A histidine, whose ring can both pack against side chains and share hydrogen bonds, sits on a strand of our target, Xenopus cystatin-B. Around it lie hydrophobic strand residues and loops bearing acidic ones.

The target sequence is: MMCGGTGASQPADAVVQEICQKIRDQFIEKSGLNTDLFVPISYKTQQVAGTNFFIKAHIGDNKCVHLRVYRMLPHQQEALRLDKFLLDKTMEEEVVYF

We start from this 88-residue helical minibinder: GLSKLGREFVREIRKIRDVAAKDRKKGNRMVEKLAKRFGVEEFVRYFKYLFFVIQEVAKKGDKSGYEQVKRQIEINAKLAAEKISAMQ

Every structure and effect here is computed, and none has been measured. Each step mutates the parent, meaning the best binder so far. Residues belong to the binder unless marked as the target's.

## Step 1: positions 49, 64, 72

The binder is altered by Y to Q at position 49, S to E at 64 and Q to L at 72. Its predicted grip is thereby greatly tightened.

The starting design has no reliable placement, but this one docks through helices 3 and 4. L72 nestles against target P11, A12 and I41, a nonpolar patch suited to leucine. Q49 rests on target V39, and E64 grazes target E92. Their separate contributions are unknown, and all three carry forward.

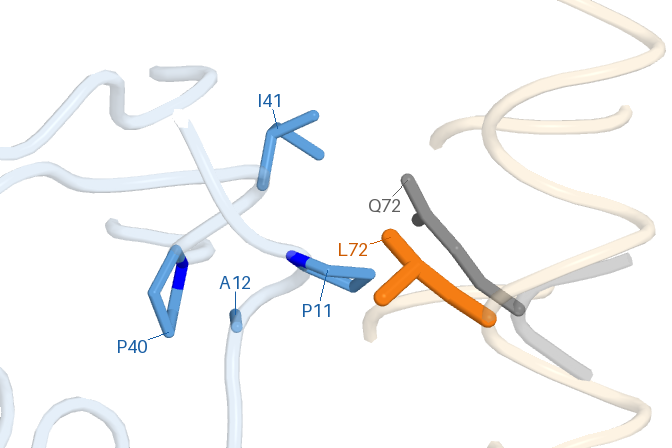
Q (gray) to L (orange) at position 72, near target P11, A12 and I41 (blue), with the old binder overlaid on the new pose. Dashes in these pictures mark polar contacts in a single prediction; the text counts only contacts that most of the models share.

## Step 2: positions 5, 49, 72

Relative to the parent, L to A at position 5, Q to R at 49 and L to Q at 72 make the modelled interaction far weaker.

Docking becomes uncertain again. Restoring polar glutamine beside target P11, A12 and I41 is a plausible cause, although R49 also changes the side chain facing target V39. We keep the parent.

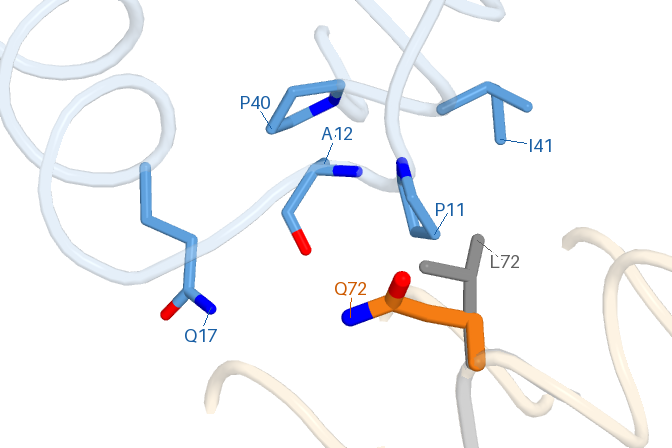
L to Q at position 72, in the parent's pose, near target P11, A12 and I41.

## Step 3: positions 46, 49, 65

If we introduce Y to Q at position 46, Q to W at 49 and G to L at 65, we see much looser predicted binding.

The parent's Y46 lies against target Q17 and P40 and hydrogen-bonds to that proline's backbone. Losing the ring, or adding bulk near target V39 and M91, may explain why this variant finds no clear placement. It is discarded.

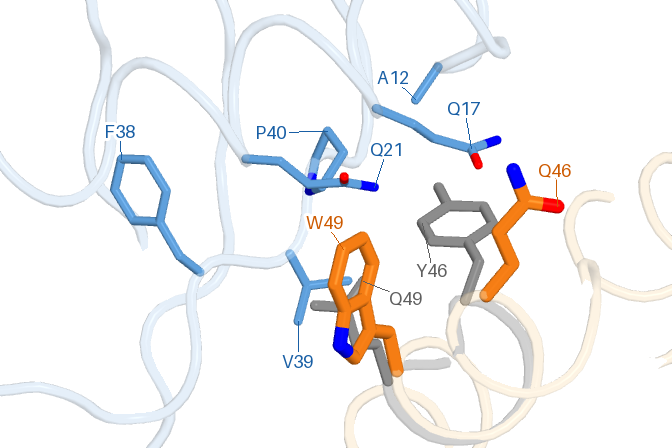
Y to Q at position 46 and Q to W at 49, in the parent's pose, near target Q17, V39 and P40.

## Step 4: positions 68, 69, 71

Should the binder carry Q to Y at position 68, V to W at 69 and R to I at 71, its predicted affinity will fall steeply.

Q68 hydrogen-bonds to target K56 and the backbone of target M91, a job suited to an amide that both accepts and donates. Tyrosine probably cannot match that geometry, and W69 may add crowding. No dependable complex emerges, so the parent stays.

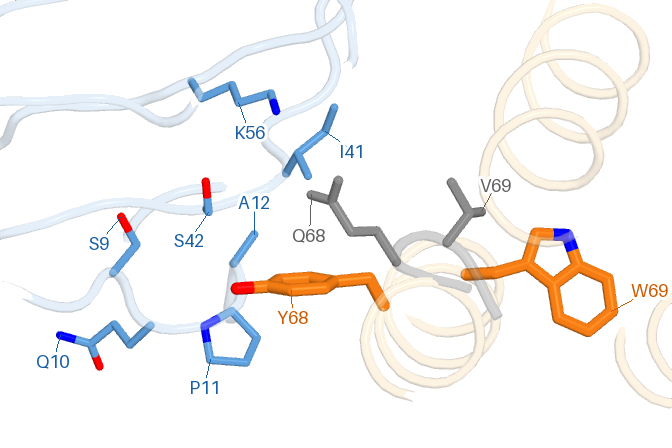
Q to Y at position 68 and V to W at 69, near target P11, I41 and K56.

## Step 5: positions 46, 52, 68

We alter the binder by Y to F at position 46, F to R at 52 and Q to P at 68. Its computed grip loosens greatly.

The binder shifts, and R52 forms salt bridges with target D36 and D61. However, F46 makes no lasting contact, and P68 trades glutamine's hydrogen bonds for packing against target P11 and I41. Proline may also distort helix 4. Nothing carries forward.

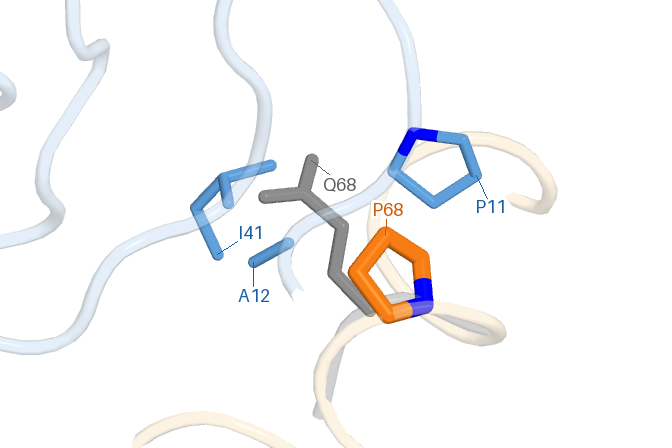
Q to P at position 68, with the old binder overlaid on the new pose, near target P11, A12 and I41.

## Step 6: positions 45, 53, 56

Compared with the parent, R to H at position 45, V to T at 53 and E to T at 56 make the predicted interaction much weaker.

In the parent, R45 meets target Q21, V53 covers target V39 and H58, and E56 hydrogen-bonds to the backbone of target D61 and N62. Threonine may be too polar at 53 or too short at 56. The variant cannot be placed reliably and is dropped.

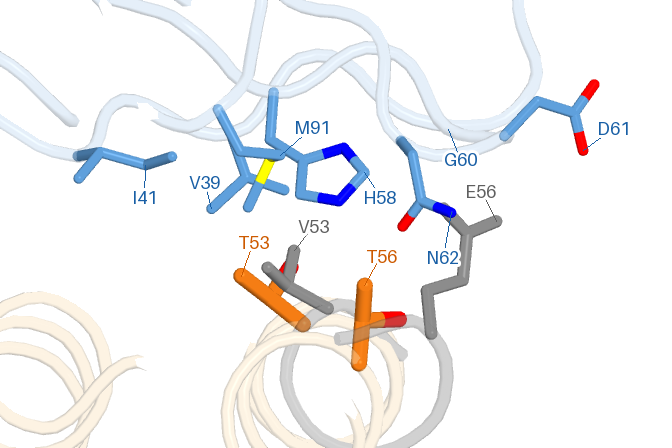
E to T at position 56 and V to T at 53, near target V39, H58, D61 and N62.

## Step 7: positions 52, 64, 68

Introduce F to Y at position 52, E to Y at 64 and Q to W at 68, and modelled binding becomes far looser.

With no settled complex, the cause is uncertain. Tryptophan cannot replace glutamine as a hydrogen-bond acceptor for target K56, which seems more disruptive than adding a hydroxyl to the ring beside target L37. The parent stands.

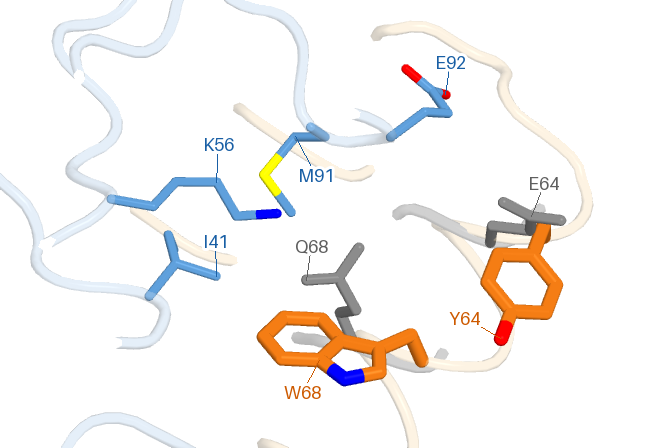
Q to W at position 68 and E to Y at 64, in the parent's pose, near target K56, M91 and E92.

## Step 8: positions 52, 62, 65

Should the binder take F to M at position 52, D to Q at 62 and G to Y at 65, its expected affinity will fall.

M52 still touches target L37, and Q62 removes a negative charge near target E92. Y65 packs against target I41 and M91 and hydrogen-bonds to target H58. Meanwhile Q68 loses its hold on target M91, so the tyrosine may gain contacts at a neighbor's expense. We retain the parent.

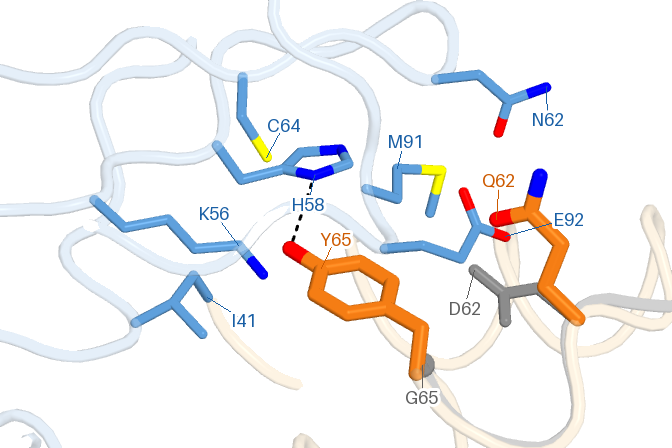
G to Y at position 65 and D to Q at 62, near target I41, H58, M91 and E92.

## Step 9: positions 46, 52, 62

The binder receives Y to F at position 46, F to A at 52 and D to N at 62. Its predicted grip slackens sharply.

F46 lacks the hydroxyl for bonding to the backbone of target P40, and A52 offers little surface to target L37. Either loss could explain the uncertain docking, and the variant is set aside.

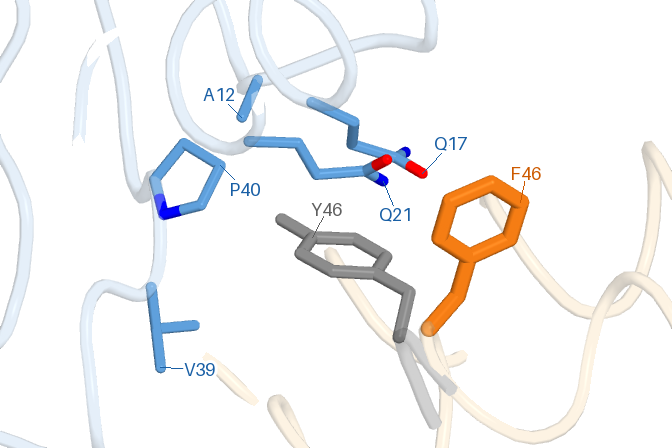
Y to F at position 46, in the parent's pose, near target Q17 and P40.

## Step 10: positions 56, 68, 75

Against the parent, E to Y at position 56, Q to I at 68 and I to L at 75 make the computed interaction far weaker.

The binder adopts a different pose, in which none of the new residues steadily touches the target. The hydrogen bonds of E56 and Q68, with I75's packing against target P11, probably help orient the parent, which we keep.

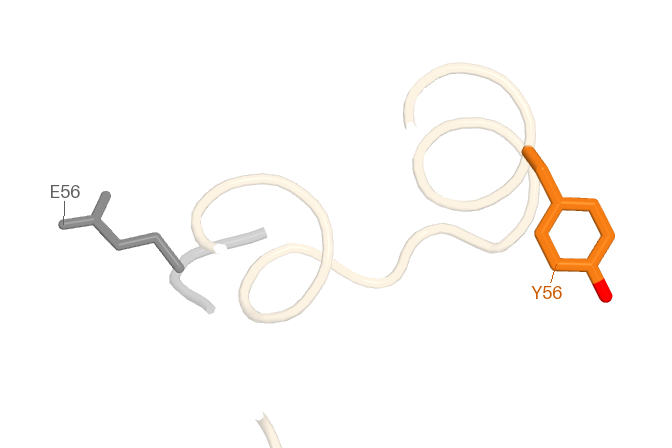
E to Y at position 56, with the old binder overlaid on the new pose and no target residue close enough to draw.

## Step 11: positions 46, 56, 62

If we introduce Y to L at position 46, E to K at 56 and D to Y at 62, predicted binding is much looser.

Lysine might seem a good partner for target D61, but it cannot accept backbone hydrogen bonds as glutamate can. Leucine also removes the tyrosine ring and hydroxyl beside target P40. No clear complex separates these explanations, and the parent remains.

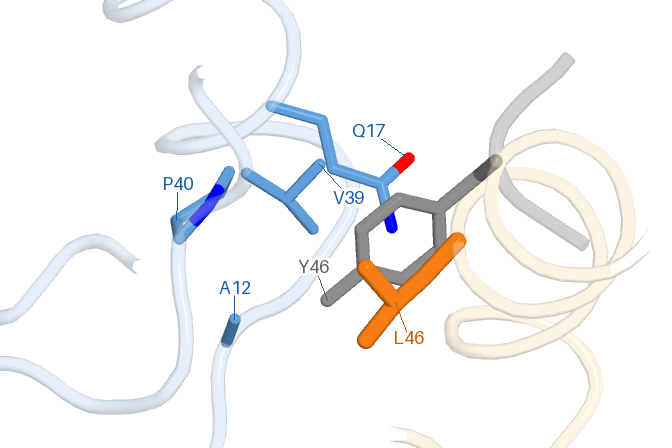
Y to L at position 46, near target Q17, V39 and P40.

## Step 12: positions 45, 52, 56

Should the binder carry R to Q at position 45, F to S at 52 and E to R at 56, its modelled affinity will drop sharply.

Again a positive residue at 56 accompanies unreliable docking. The smaller side chains facing target Q21 and L37 may also cost packing, so we cannot blame charge reversal alone. None is kept.

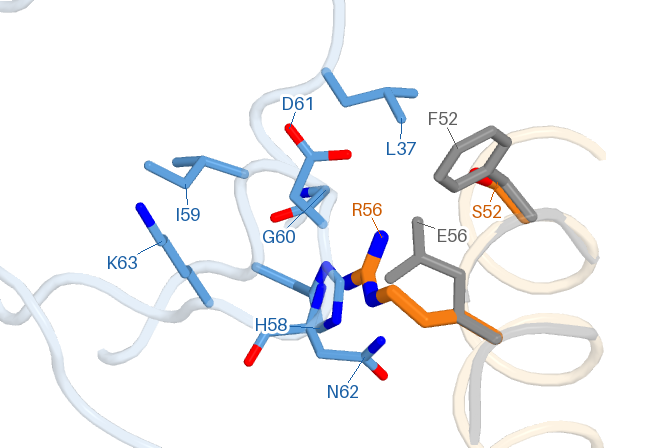
E to R at position 56 and F to S at 52, in the parent's pose, near target L37, D61 and N62.

## Step 13: positions 46, 62, 71

The binder is changed by Y to D at position 46, D to H at 62 and R to W at 71. Its predicted hold is greatly loosened.

D62 and R71 are peripheral in the parent, so suspicion falls on position 46, where a short, charged aspartate is unlikely to cover target Q17 and P40. The variant has no convincing placement and is dropped.

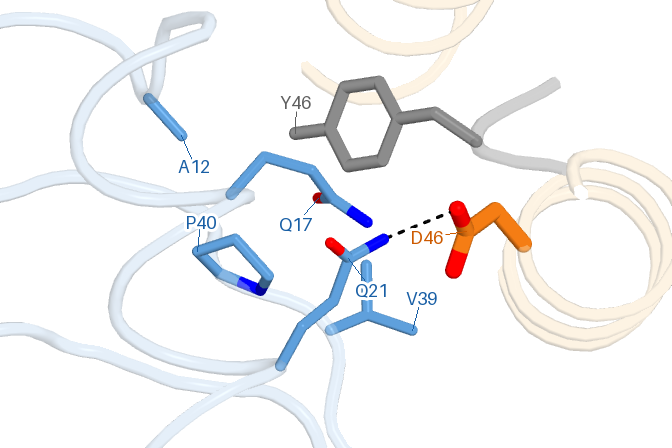
Y to D at position 46, near target Q17, Q21 and P40.

## Step 14: positions 13, 52, 72

Relative to the parent, I to M at position 13, F to R at 52 and L to A at 72 make the expected interaction much weaker.

Docking is unresolved. Alanine is probably too small to fill the patch at target P11, A12 and I41, while position 13, outside the parent's interface, could affect the fold. The parent is unchanged.

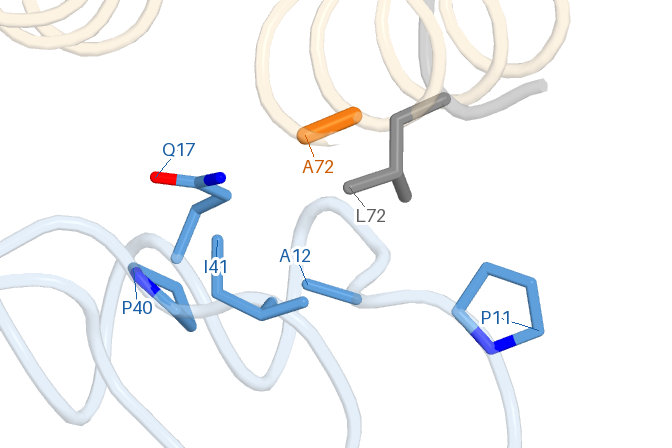
L to A at position 72, near target P11, A12 and I41.

## Step 15: positions 24, 43, 52

If we introduce R to P at position 24, F to Y at 43 and F to R at 52, we see tighter predicted binding.

Arginine's long side chain preserves the packing against target L37 and adds a salt bridge to target D36. This is the likeliest source of the gain, though P24 and Y43, which lack steady target contacts, could act indirectly. R52 also appears in steps 5 and 14, where its companion mutations presumably outweigh any benefit. This variant becomes the parent.

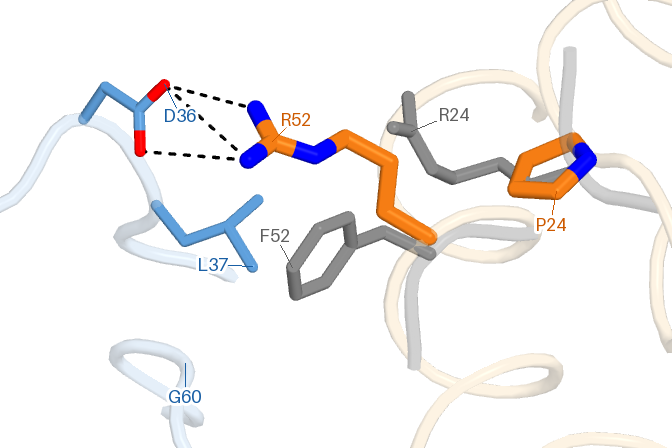
F to R at position 52 and R to P at 24, with target D36, L37 and G60.

## Step 16: positions 56, 60, 65

Should the binder take E to G at position 56, K to R at 60 and G to R at 65, its computed affinity will fall steeply.

Glycine has no side chain to reach the target's G60 to N62 loop and may destabilize helix 3. The arginines could also crowd target N62 and M91. The placement becomes unreliable, and we keep the parent.

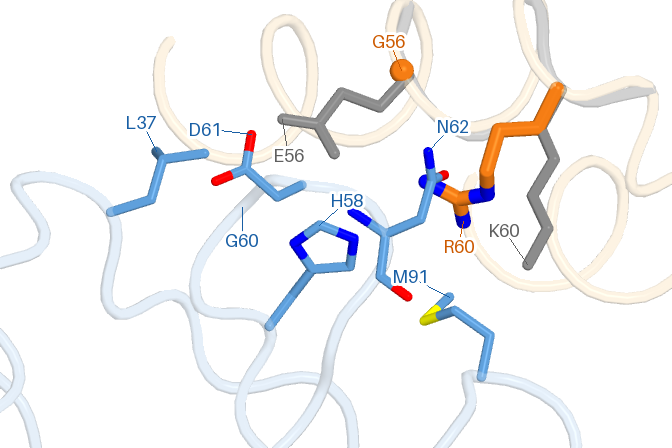
E to G at position 56 and K to R at 60, in the parent's pose, near target G60, D61 and N62.

## Step 17: positions 57, 64, 72

We alter the binder by V to S at position 57, E to I at 64 and L to E at 72. Its modelled grip weakens greatly.

No dependable pose remains. Removing E64's charge near target E92 looks harmless, but burying glutamate against target P11 and I41 is probably costly. The variant is discarded.

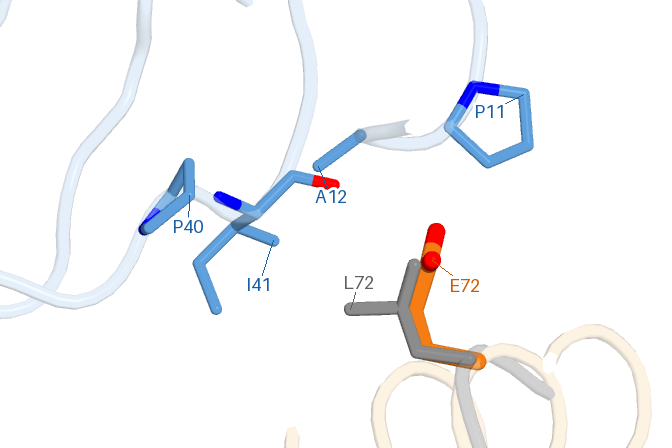
L to E at position 72, in the parent's pose, near target P11 and I41.

## Step 18: positions 45, 53, 62

Compared with the parent, R to L at position 45, V to T at 53 and D to Y at 62 make the predicted interaction far weaker.

T53 and E56 gain hydrogen bonds to target H58, and Y62 leans on target M91 and E92. Yet position 45 lets go of target Q21, position 53 of target V39, and Q68 of target M91. The new contacts apparently cannot repay those losses, so the parent stays.

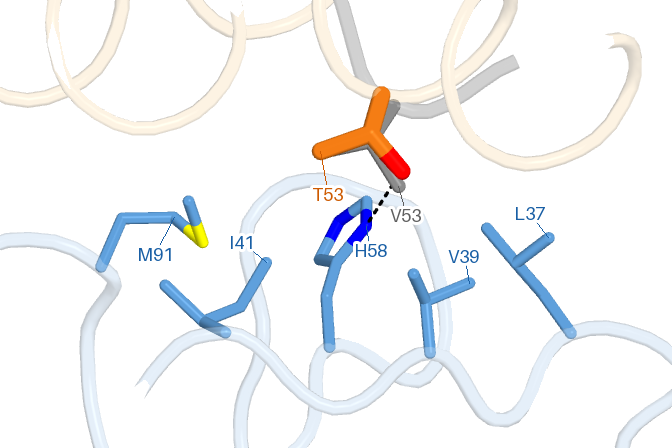
V to T at position 53, near target V39 and H58.

## Step 19: positions 64, 68, 72

Introduce E to H at position 64, Q to W at 68 and L to F at 72, and computed binding becomes much looser.

W68 removes the amide linking target K56 and M91, and F72, though hydrophobic, may fit poorly between target P11 and I41. Docking is too uncertain to confirm either idea, and we retain the parent.

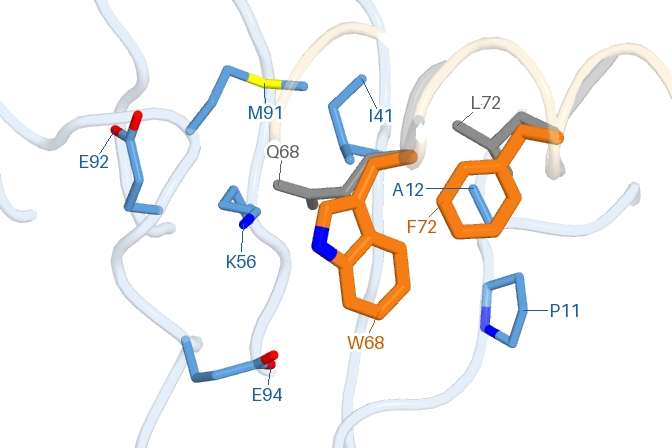
L to F at position 72 and Q to W at 68, in the parent's pose, near target P11, I41, K56 and M91.

## What this target wants

The best design comes from step 15, also carries the mutations of step 1, and is predicted to bind far better than the start.

Its sequence is: GLSKLGREFVREIRKIRDVAAKDPKKGNRMVEKLAKRFGVEEYVRYFKQLFRVIQEVAKKGDKEGYEQVKRLIEINAKLAAEKISAMQ

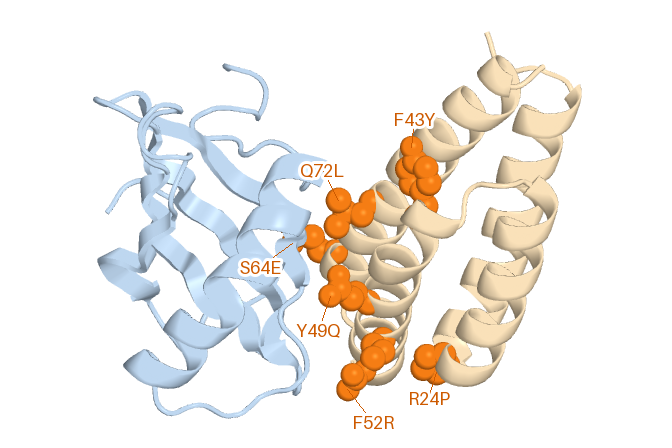
The final complex, with the target pale blue, the binder pale orange and side chains that differ from the start as orange spheres.

On helix 3, the predictions favor tyrosine at 46 against target Q17 and P40, glutamine at 49 and valine at 53 over target V39, and arginine at 52 for target D36 and L37. Glutamate at 56 engages the backbone of target D61 and N62 despite the nearby negative charge. R45 and K60 flank this row, meeting target Q21 and N62 respectively.

On helix 4, they favor glutamine at 68 for target K56 and M91, and leucine at 72 for target P11 and I41. I75 adds packing against target P11, and N76 hydrogen-bonds to target Q17.

Because the mutations come in groups, each preference is an inference. With that caution, the predictions favor avoiding polar, tiny or aromatic residues at 72, bulk at 65, replacements for Y46, E56 or Q68, and new contacts that displace existing ones.